# A nanobody against a Neisseriaceae beta-ketoacyl synthase-like protein

A surface that mixes acidic side chains, exposed backbone and small hydrophobic patches poses an awkward problem: a binder must cover the greasy parts without stranding polar groups away from water. The site considered here, on a beta-ketoacyl synthase-like N-terminal domain-containing protein from Neisseriaceae, is such a surface.

Target sequence: MHFRLMNWSMASTHLVSPQHWYDWAHGSINPNTLPEIKPELSFLPALQRRRLSLSARLMFQAAYETVGEMRCPTVFVSHDGEINRSFELWQTLLRDGDVSPTSFGLSVHNALVGQWSMLRGDTHENTALAAQQDGWELAIMEAVALLHENAEQVLVVAADEPLRQPEIMANRAPFAYAVAALLARGGDWQLSRQSYLQDNGDYFGALNWVKNMILNRNSFTQFYQNSAWRWQCIR

Starting nanobody: QWQLVESGGGLVQAGGSLRLSCTASGFTVSNKHMGWYRQTAGNEREWVAFIKFSGFKTYADSVKGRFTISRDNAKNTVYLQMNSLKPEDTAVYYCAAYSNGFPLVSWGQGTPVTVSS

Co-folded model of the target and the binder:
């Protein structure tokens, strides 16, 4: 599939400057040696900020830094419980009319509901199954489907964080982060799914994608337990 | 074509203050991440301060508590307020613009700052 990458941002509790992200991408810094800094989210009311999980805070910061006050459809992806909570909170902000400078994708939650119901309703619920490691690429695929419907631009937001206890999905983020990407129709990037490949030990999802982007790589493959995704930039 | 122009540098005694300005033309600072760097002769540029377009600010440890980055979107300008200046702050100061994904997009020409003891 093809899409245009209009804009993107990342947020982390440990990597807060361009130099931090650059050094991390080159292997020159251990993020866990840096102080943890909670996102301010000054564009949200204080009471609403209080209710947010860390992943939700990072997702909203990355989303706001990508689109600002622009309204567009949004696809959120994270672990199961967090995606449901974050999506509900995002829709609450939209519904309550608390929009000036705190607006996120306001124009589209009603359009998303209608369009996704027509697209088999299951599409957004299948995106909510982002318990799979390749949730980043699956969310982009859903966003491209929306671009082919009615959307001019679609925002994709992903987050992950370290597990508190070892789990069967041990390949989780080494630190808490979020990434947001604004997509349009076009052909800057080509994304294709490959057949099943064995895990090669690389980190997964949007964080490894951020590393490749900072390193200015125009062609790379993301390897997951049950899938691989080829990324190619035509520049 | 877009540009960054720094101003406000000069000579100041230790303990003094300066305010640097960086005015953008050809683009708006309101949708960019902006930063300040400094360079002494024979050395690489050193990061000083950074402001995300959301207003989130961060500083190098050597300037934390003394320097403040800010932005005026109406003037398309980013500022660096430098207080309690030290001789080791002597450098050429550069403004930088970033895309939201942090590729550096442009440098300014620089403004020299000299802090005398």
């Amino acid at each position: 599939m093809h899409f245009r990458l209009m804009n993107w941002s990342m947020a982390s509790t440990h990597l807060v400057s361009p130099q931090h992200w650059y050094d991390w991408a080159h292997g020159s810094i251990n993020p866990n040696t840096l102080p943890e800094i909670k996102p301010e989210l000054s564009f949200l009311p204080a009471l609403q900020r209080r209710r947010l999980s860390l992943s939700a805070r990072l997702m909203f910061q990355a989303a706001y830094e990508t689109v600002g006050e622009m309204r567009c459809p949004t696809v959120f992806v994270s672990h199961d419980g967090e995606i449901n909570r974050s999506f509900e909170l995002w829709q609450t902000l939209l519904r309550d009319g608390d929009v000036s400078p705190t607006s996120f994708g306001l124009s589209v939650h009603n359009a998303l509901v209608g369009q996704w119901s027509m697209l088999r309703g299951d599409t957004h619920e299948n995106t909510a199954l982002a318990a799979q490691q390749d949730g980043w690429e699956l969310a982009i695929m859903e966003a491209v489907a929306l671009l082919h419907e009615n959307a001019e631009q679609v925002l994709v937001v992903a987050a992950d964080e370290p597990l508190r206890q070892p789990e069967i999905m041990a390949n989780r983020a080494p630190f808490a982060y979020a990434v947001a990407a604004l997509l349009a129709r076009g052909g800057d990037w080509q994304l294709s799914r490959q057949s099943y490949l064995q895990d090669n030990g690389d980190y997964f999802g949007a964080l490894n994608w951020v590393k490749n982007m900072i390193l200015n790589r125009n062609s790379f493959t993301q390897f997951y337990q049950n899938s691989a995704w080829r990324w190619q930039c035509i520049r | 074509q877009w540009q960054l122009v720094e101003s406000g540098g000069g000579l100041v005694q230790a303990g003094g203050s300066l305010r640097l300005s960086c005015t953008a033309s050809g683009f708006t600072v309101s949708n960019k991440h902006m930063g300040w760097y400094r360079q002494t002769a024979g050395n690489e540029r050193e990061w000083v301060a950074f402001i995300k377009f959301s207003g989130f600010k961060t500083y190098a440890d050597s300037v934390k508590g003394r320097f403040t980055i800010s932005r005026d979107n109406a003037k398309n300008t980013v500022y660096l307020q430098m207080n309690s200046l030290k001789p080791e702050d002597t450098a050429v100061y550069y403004c930088a613009a970033y895309s939201n994904g942090f590729p550096l997009v442009s440098w300014g020409q620089g403004t020299p700052v000299t802090v005398s003891s």

Nothing was measured: the complexes were modelled, and effects on binding were computed from those models. Each design was compared with its parent, the best variant up to that point. Numbering is sequential along each chain and follows no antibody scheme.

## CDR2 between target Val16 and Glu65

Phe50Asp and Phe53Arg, made together in the binder's CDR2, gave a large predicted gain. Phe50 had rested against target Ser17 and Pro18, which Asp50 only grazed. Phe53 had covered target Tyr64, Glu65 and Gly68 at the end of a helix, whereas Arg53 concentrated on Glu65, packing against it and making a backbone hydrogen bond. A cation plausibly suited that acidic spot, although the pair alone could not show which swap mattered. Binder Lys52 also gained a hydrogen bond to the backbone of target Val16. This design became the parent.

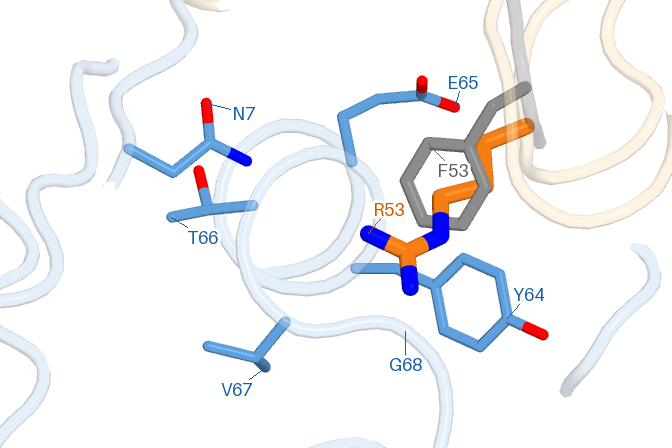
Phe53Arg beside target Tyr64, Glu65 and Gly68, with the old side chain gray, the new one orange and target residues blue. These views use one predicted model apiece and draw its polar contacts as dashes; the text goes by what most predictions agree on, which may be fewer bonds.

Lys52Arg with Phe56Ser was far inferior by the score. Arg52 kept the bond to the target's Val16 backbone and added contact with Glu65. Phe56, however, had lain against the target loop at Ile37, Pro39 and Glu40, while serine scarcely reached Glu40, Ser42 and Gln61. Losing the ring's packing seemed the likelier cause.

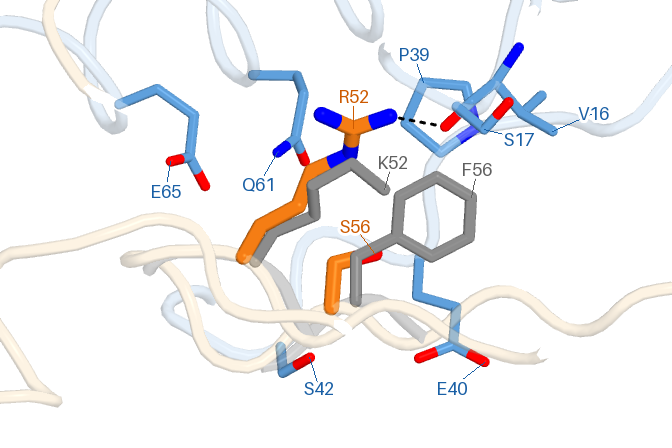
Lys52Arg and Phe56Ser with target Val16, Pro39, Glu40 and Glu65.

Arg53Ile alone was predicted to be very harmful. Isoleucine kept both the packing and the backbone hydrogen bond with target Glu65, so the local contacts did not explain the loss. Removing the positive charge may have mattered, as may binder Phe56 slipping off target Ile37 and Pro39.

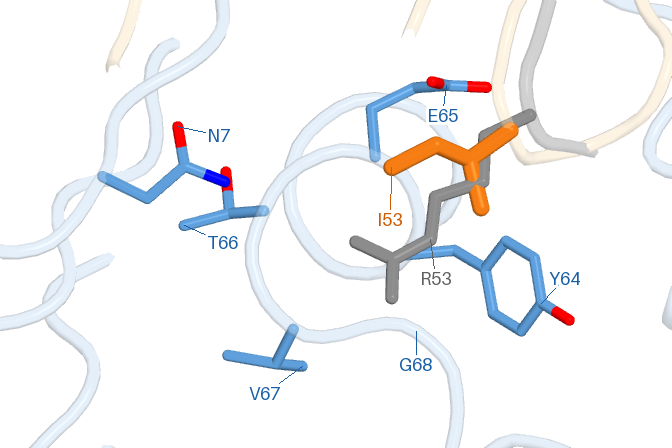
Arg53Ile with target Asn7 and the stretch from Tyr64 to Gly68.

Asp50Phe brought a large predicted loss. The slight contact of Asp50 with target Ser17 and Pro18 had looked dispensable, yet with the ring restored the complex could not be modelled reliably. Because Arg53 was still present, this design showed that position 50 mattered in its own right.

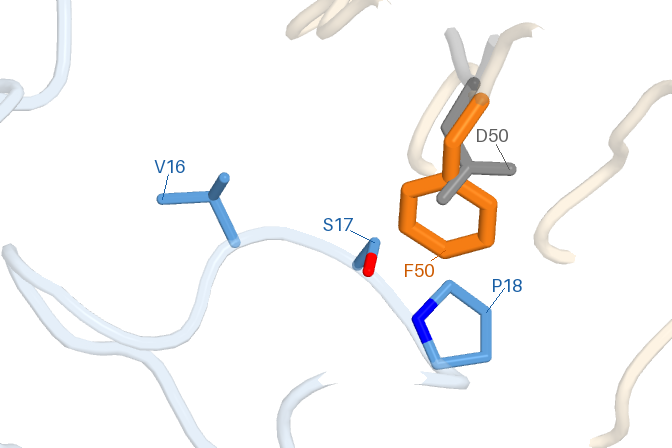
Asp50Phe beside target Val16, Ser17 and Pro18.

For Lys52Asn, combined with Asn100Ser in CDR3, the predicted effect was strongly negative. In the parent, Lys52 had bonded to the backbone of target Val16, and Asn100 had made a backbone hydrogen bond to target Trp8. Asparagine may have been too short to replace the lysine, but the variant had no trustworthy placement in which to check this.

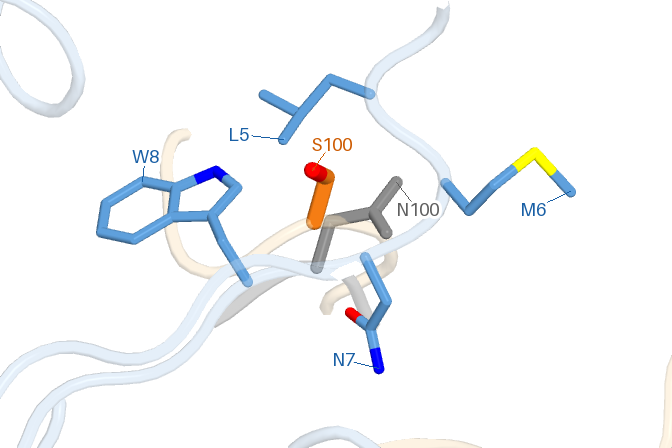
Asn100Ser beside the target strand from Leu5 to Trp8.

Asp50Trp was far inferior to the parent by the score. The indole packed against target Val16, Ser17 and Pro18, where aspartate had made little contact. Meanwhile binder Lys52 moved its hydrogen bond from the backbone of target Val16 to that of Met10, and binder Arg53 lost its backbone bond to target Glu65. Together with the phenylalanine result, this suggested that a bulky ring at position 50 disturbed the seating of CDR2.

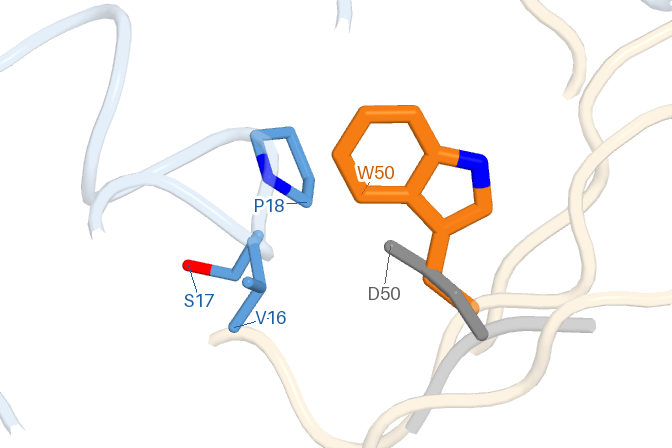
Asp50Trp with target Val16, Ser17 and Pro18.

## The target's Pro39 loop and Trp8 strand

Phe56Trp was predicted to be helpful, and it was carried forward. Phenylalanine had touched target Ile37, Pro39 and Glu40. Tryptophan kept the latter two and reached Val16, Lys38 and Gln61 as well. Here a larger ring apparently had room, spanning the loop and its neighbours with a flat face suited to proline and to the aliphatic stems of polar side chains.

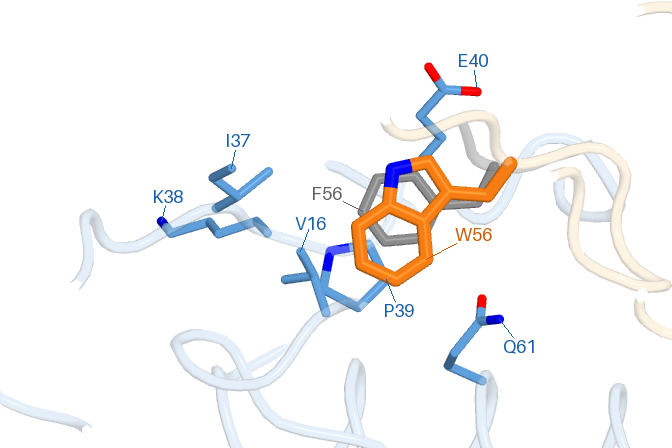
Phe56Trp among target Val16, Lys38, Pro39, Glu40 and Gln61.

Pairing Trp56Leu with Gly101Tyr produced a large predicted loss. Trp56 had covered the target's Pro39 loop, and Gly101 in CDR3 had sat lightly beside target Asn7 and Trp8. No dependable pose emerged for the variant. Leucine may have covered too little, or tyrosine may have crowded the strand.

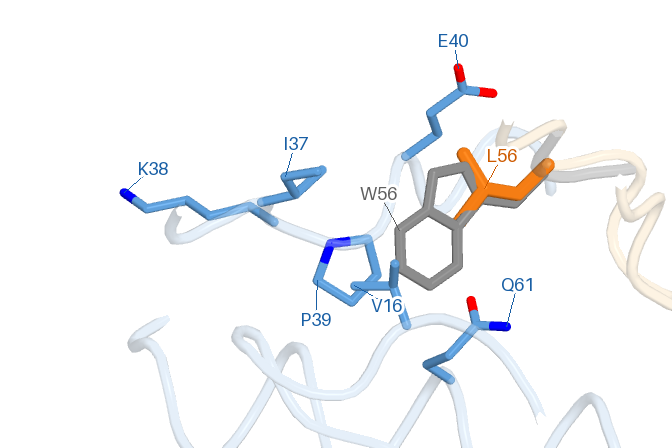
Trp56Leu, laid onto the parent's pose, with target Val16, Pro39, Glu40 and Gln61.

Lys52Phe with Pro103Gln was superior by the score and became the parent. Phe52 gave up lysine's hydrogen bond to target Val16 and instead packed against that residue, still touching Glu65. In CDR3, Gln103 replaced proline's packing against target Asn216 with a hydrogen bond. Binder Asn100 gained a bond to the backbone of target Met6, while binder Ser54 lost its bonds to target Gln61 and Glu65. Either the hydrophobic contact or the added polar bonds could have supplied the gain.

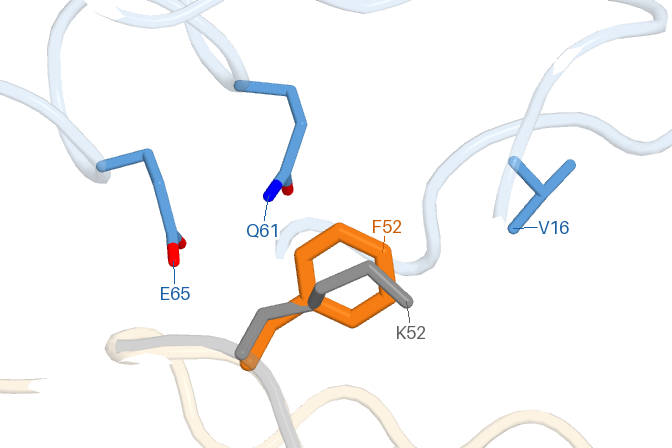
Lys52Phe with target Val16, Gln61 and Glu65.

Arg53Glu and Tyr98Gly together were predicted to be severely harmful. In this parent, Arg53 had hydrogen-bonded to the backbone of target Glu65 and Thr66, and Tyr98 in CDR3 had leaned on target Pro18. The variant could not be placed with confidence. Repulsion between glutamates and loss of the ring against proline were both reasonable explanations.

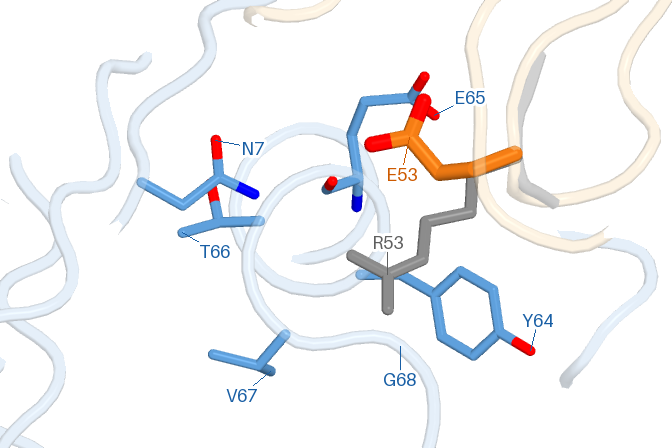
Arg53Glu, laid onto the parent's pose, near target Tyr64, Glu65 and Thr66.

## CDR2 around target Gln61

Phe52Arg with Trp56Phe gave a predicted loss. Arg52 exchanged packing against target Val16 for a hydrogen bond to its backbone and stayed in touch with Glu65. Of tryptophan's broad footprint, Phe56 kept only target Glu40. That shrinkage fitted the earlier preference for tryptophan, although Arg52 could have contributed.

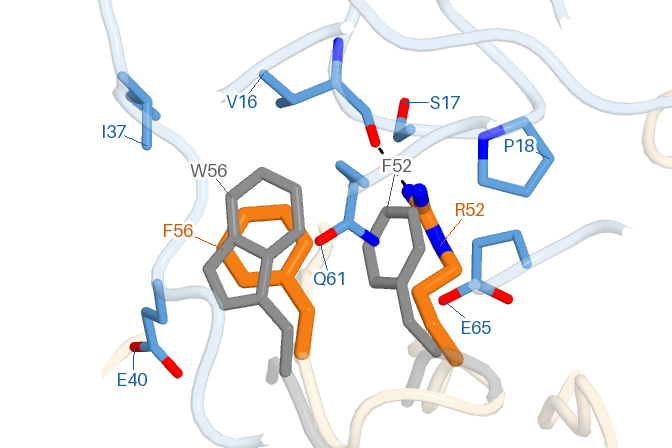
Trp56Phe and Phe52Arg with target Val16, Glu40, Gln61 and Glu65.

Asp50Gln with Trp56Phe was predicted to be harmless but no improvement, so the parent stayed. Gln50 packed against target Pro18, which aspartate had only brushed. This time Phe56 held the target loop from Ile37 to Glu40, though it lost Val16 and Gln61. Position 50 thus appeared to accept a flexible polar side chain, which may have offset the smaller ring at 56.

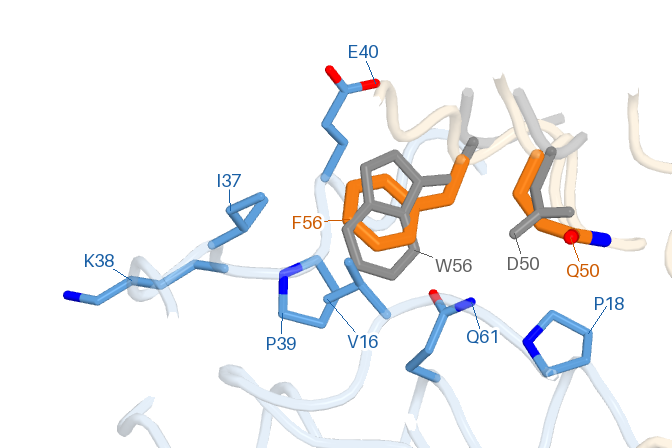
Trp56Phe and Asp50Gln with target Pro18 and the loop from Ile37 to Glu40.

The predicted effect of Ser54Ile was negative. Both residues packed against target Phe43 and Tyr64, but the backbone hydrogen bond moved from target Ser42 to Glu65. The branched side chain found no new packing partners and may have nudged this part of CDR2 out of place.

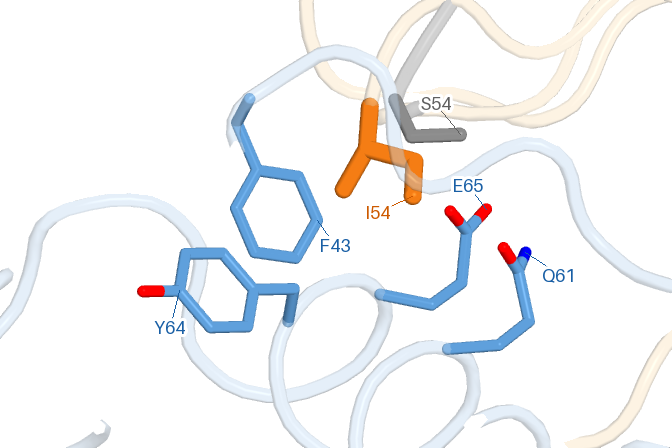
Ser54Ile among target Phe43, Gln61, Tyr64 and Glu65.

## CDR3 along the target strand

Phe52Lys with Gly101Arg was much inferior by the score. Lys52 regained the bond to the target's Val16 backbone but lost the ring's packing against Val16 and Glu65. Gly101 had been paired backbone to backbone with target Trp8, whereas Arg101 merely lay against it. As with tyrosine, a side chain at 101 may have hindered close approach to the strand, though neither swap was tested alone.

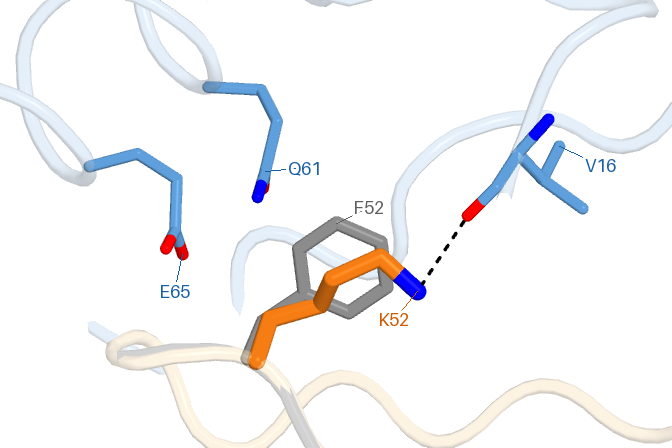
Phe52Lys beside target Val16, Gln61 and Glu65.

Tyr98Trp with Asn100Met was roughly neutral by the score and was not carried forward. Trp98 rested on target Pro18 as tyrosine had. Met100 lost asparagine's bond to the backbone of target Met6, but kept contact with Asn7 and added Trp8, perhaps an even trade of polar bonding for packing.

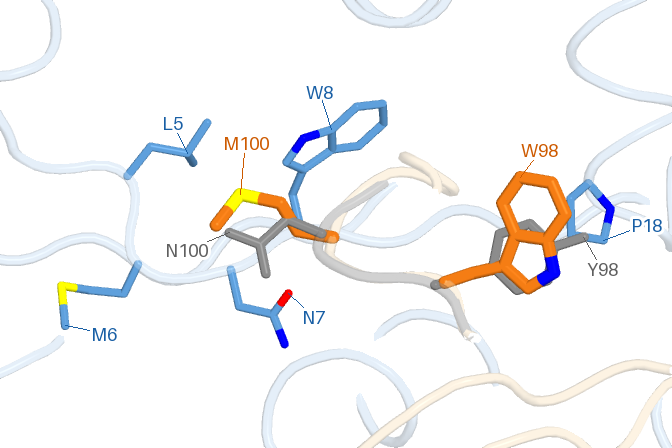
Asn100Met and Tyr98Trp with target Met6, Asn7, Trp8 and Pro18.

## The interface as a whole

The best design overall carried Phe50Asp, Lys52Phe, Phe53Arg, Phe56Trp and Pro103Gln. It was far superior to the start by the score, and its interface was modelled with confidence.

Final nanobody: QWQLVESGGGLVQAGGSLRLSCTASGFTVSNKHMGWYRQTAGNEREWVADIFRSGWKTYADSVKGRFTISRDNAKNTVYLQMNSLKPEDTAVYYCAAYSNGFQLVSWGQGTPVTVSS

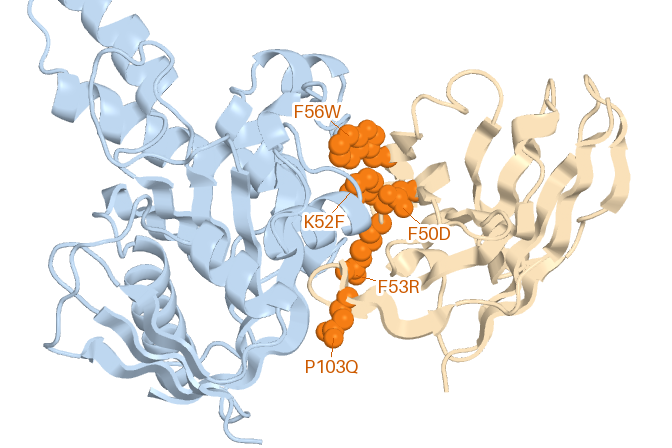
The whole final complex, with the target pale blue, the binder pale orange and the side chains that differ from the start as orange spheres.

In the binder's CDR2, the predictions favored arginine at 53 beside target Glu65, a broad aromatic at 56 over the Pro39 loop, a small residue at 54, and a polar, non-aromatic one at 50. Each preference had support from a single swap. Phenylalanine at 52 against target Val16 and glutamine at 103 against target Asn216 were favored as a pair.

In CDR3, the favored designs kept an aromatic at 98 on target Pro18 and glycine at 101 beside target Trp8, while position 100 accepted asparagine or methionine. Binder Phe102, against target Met10, Pro18 and Trp21, and framework Trp47, against target Ser17, Gln19 and His20, also lined the interface but were never varied.

The predictions argued most directly against a ring at 50 and isoleucine at 53 or 54. Paired swaps also cautioned against an acid at 53, serine or leucine at 56, glycine at 98 and bulk at 101.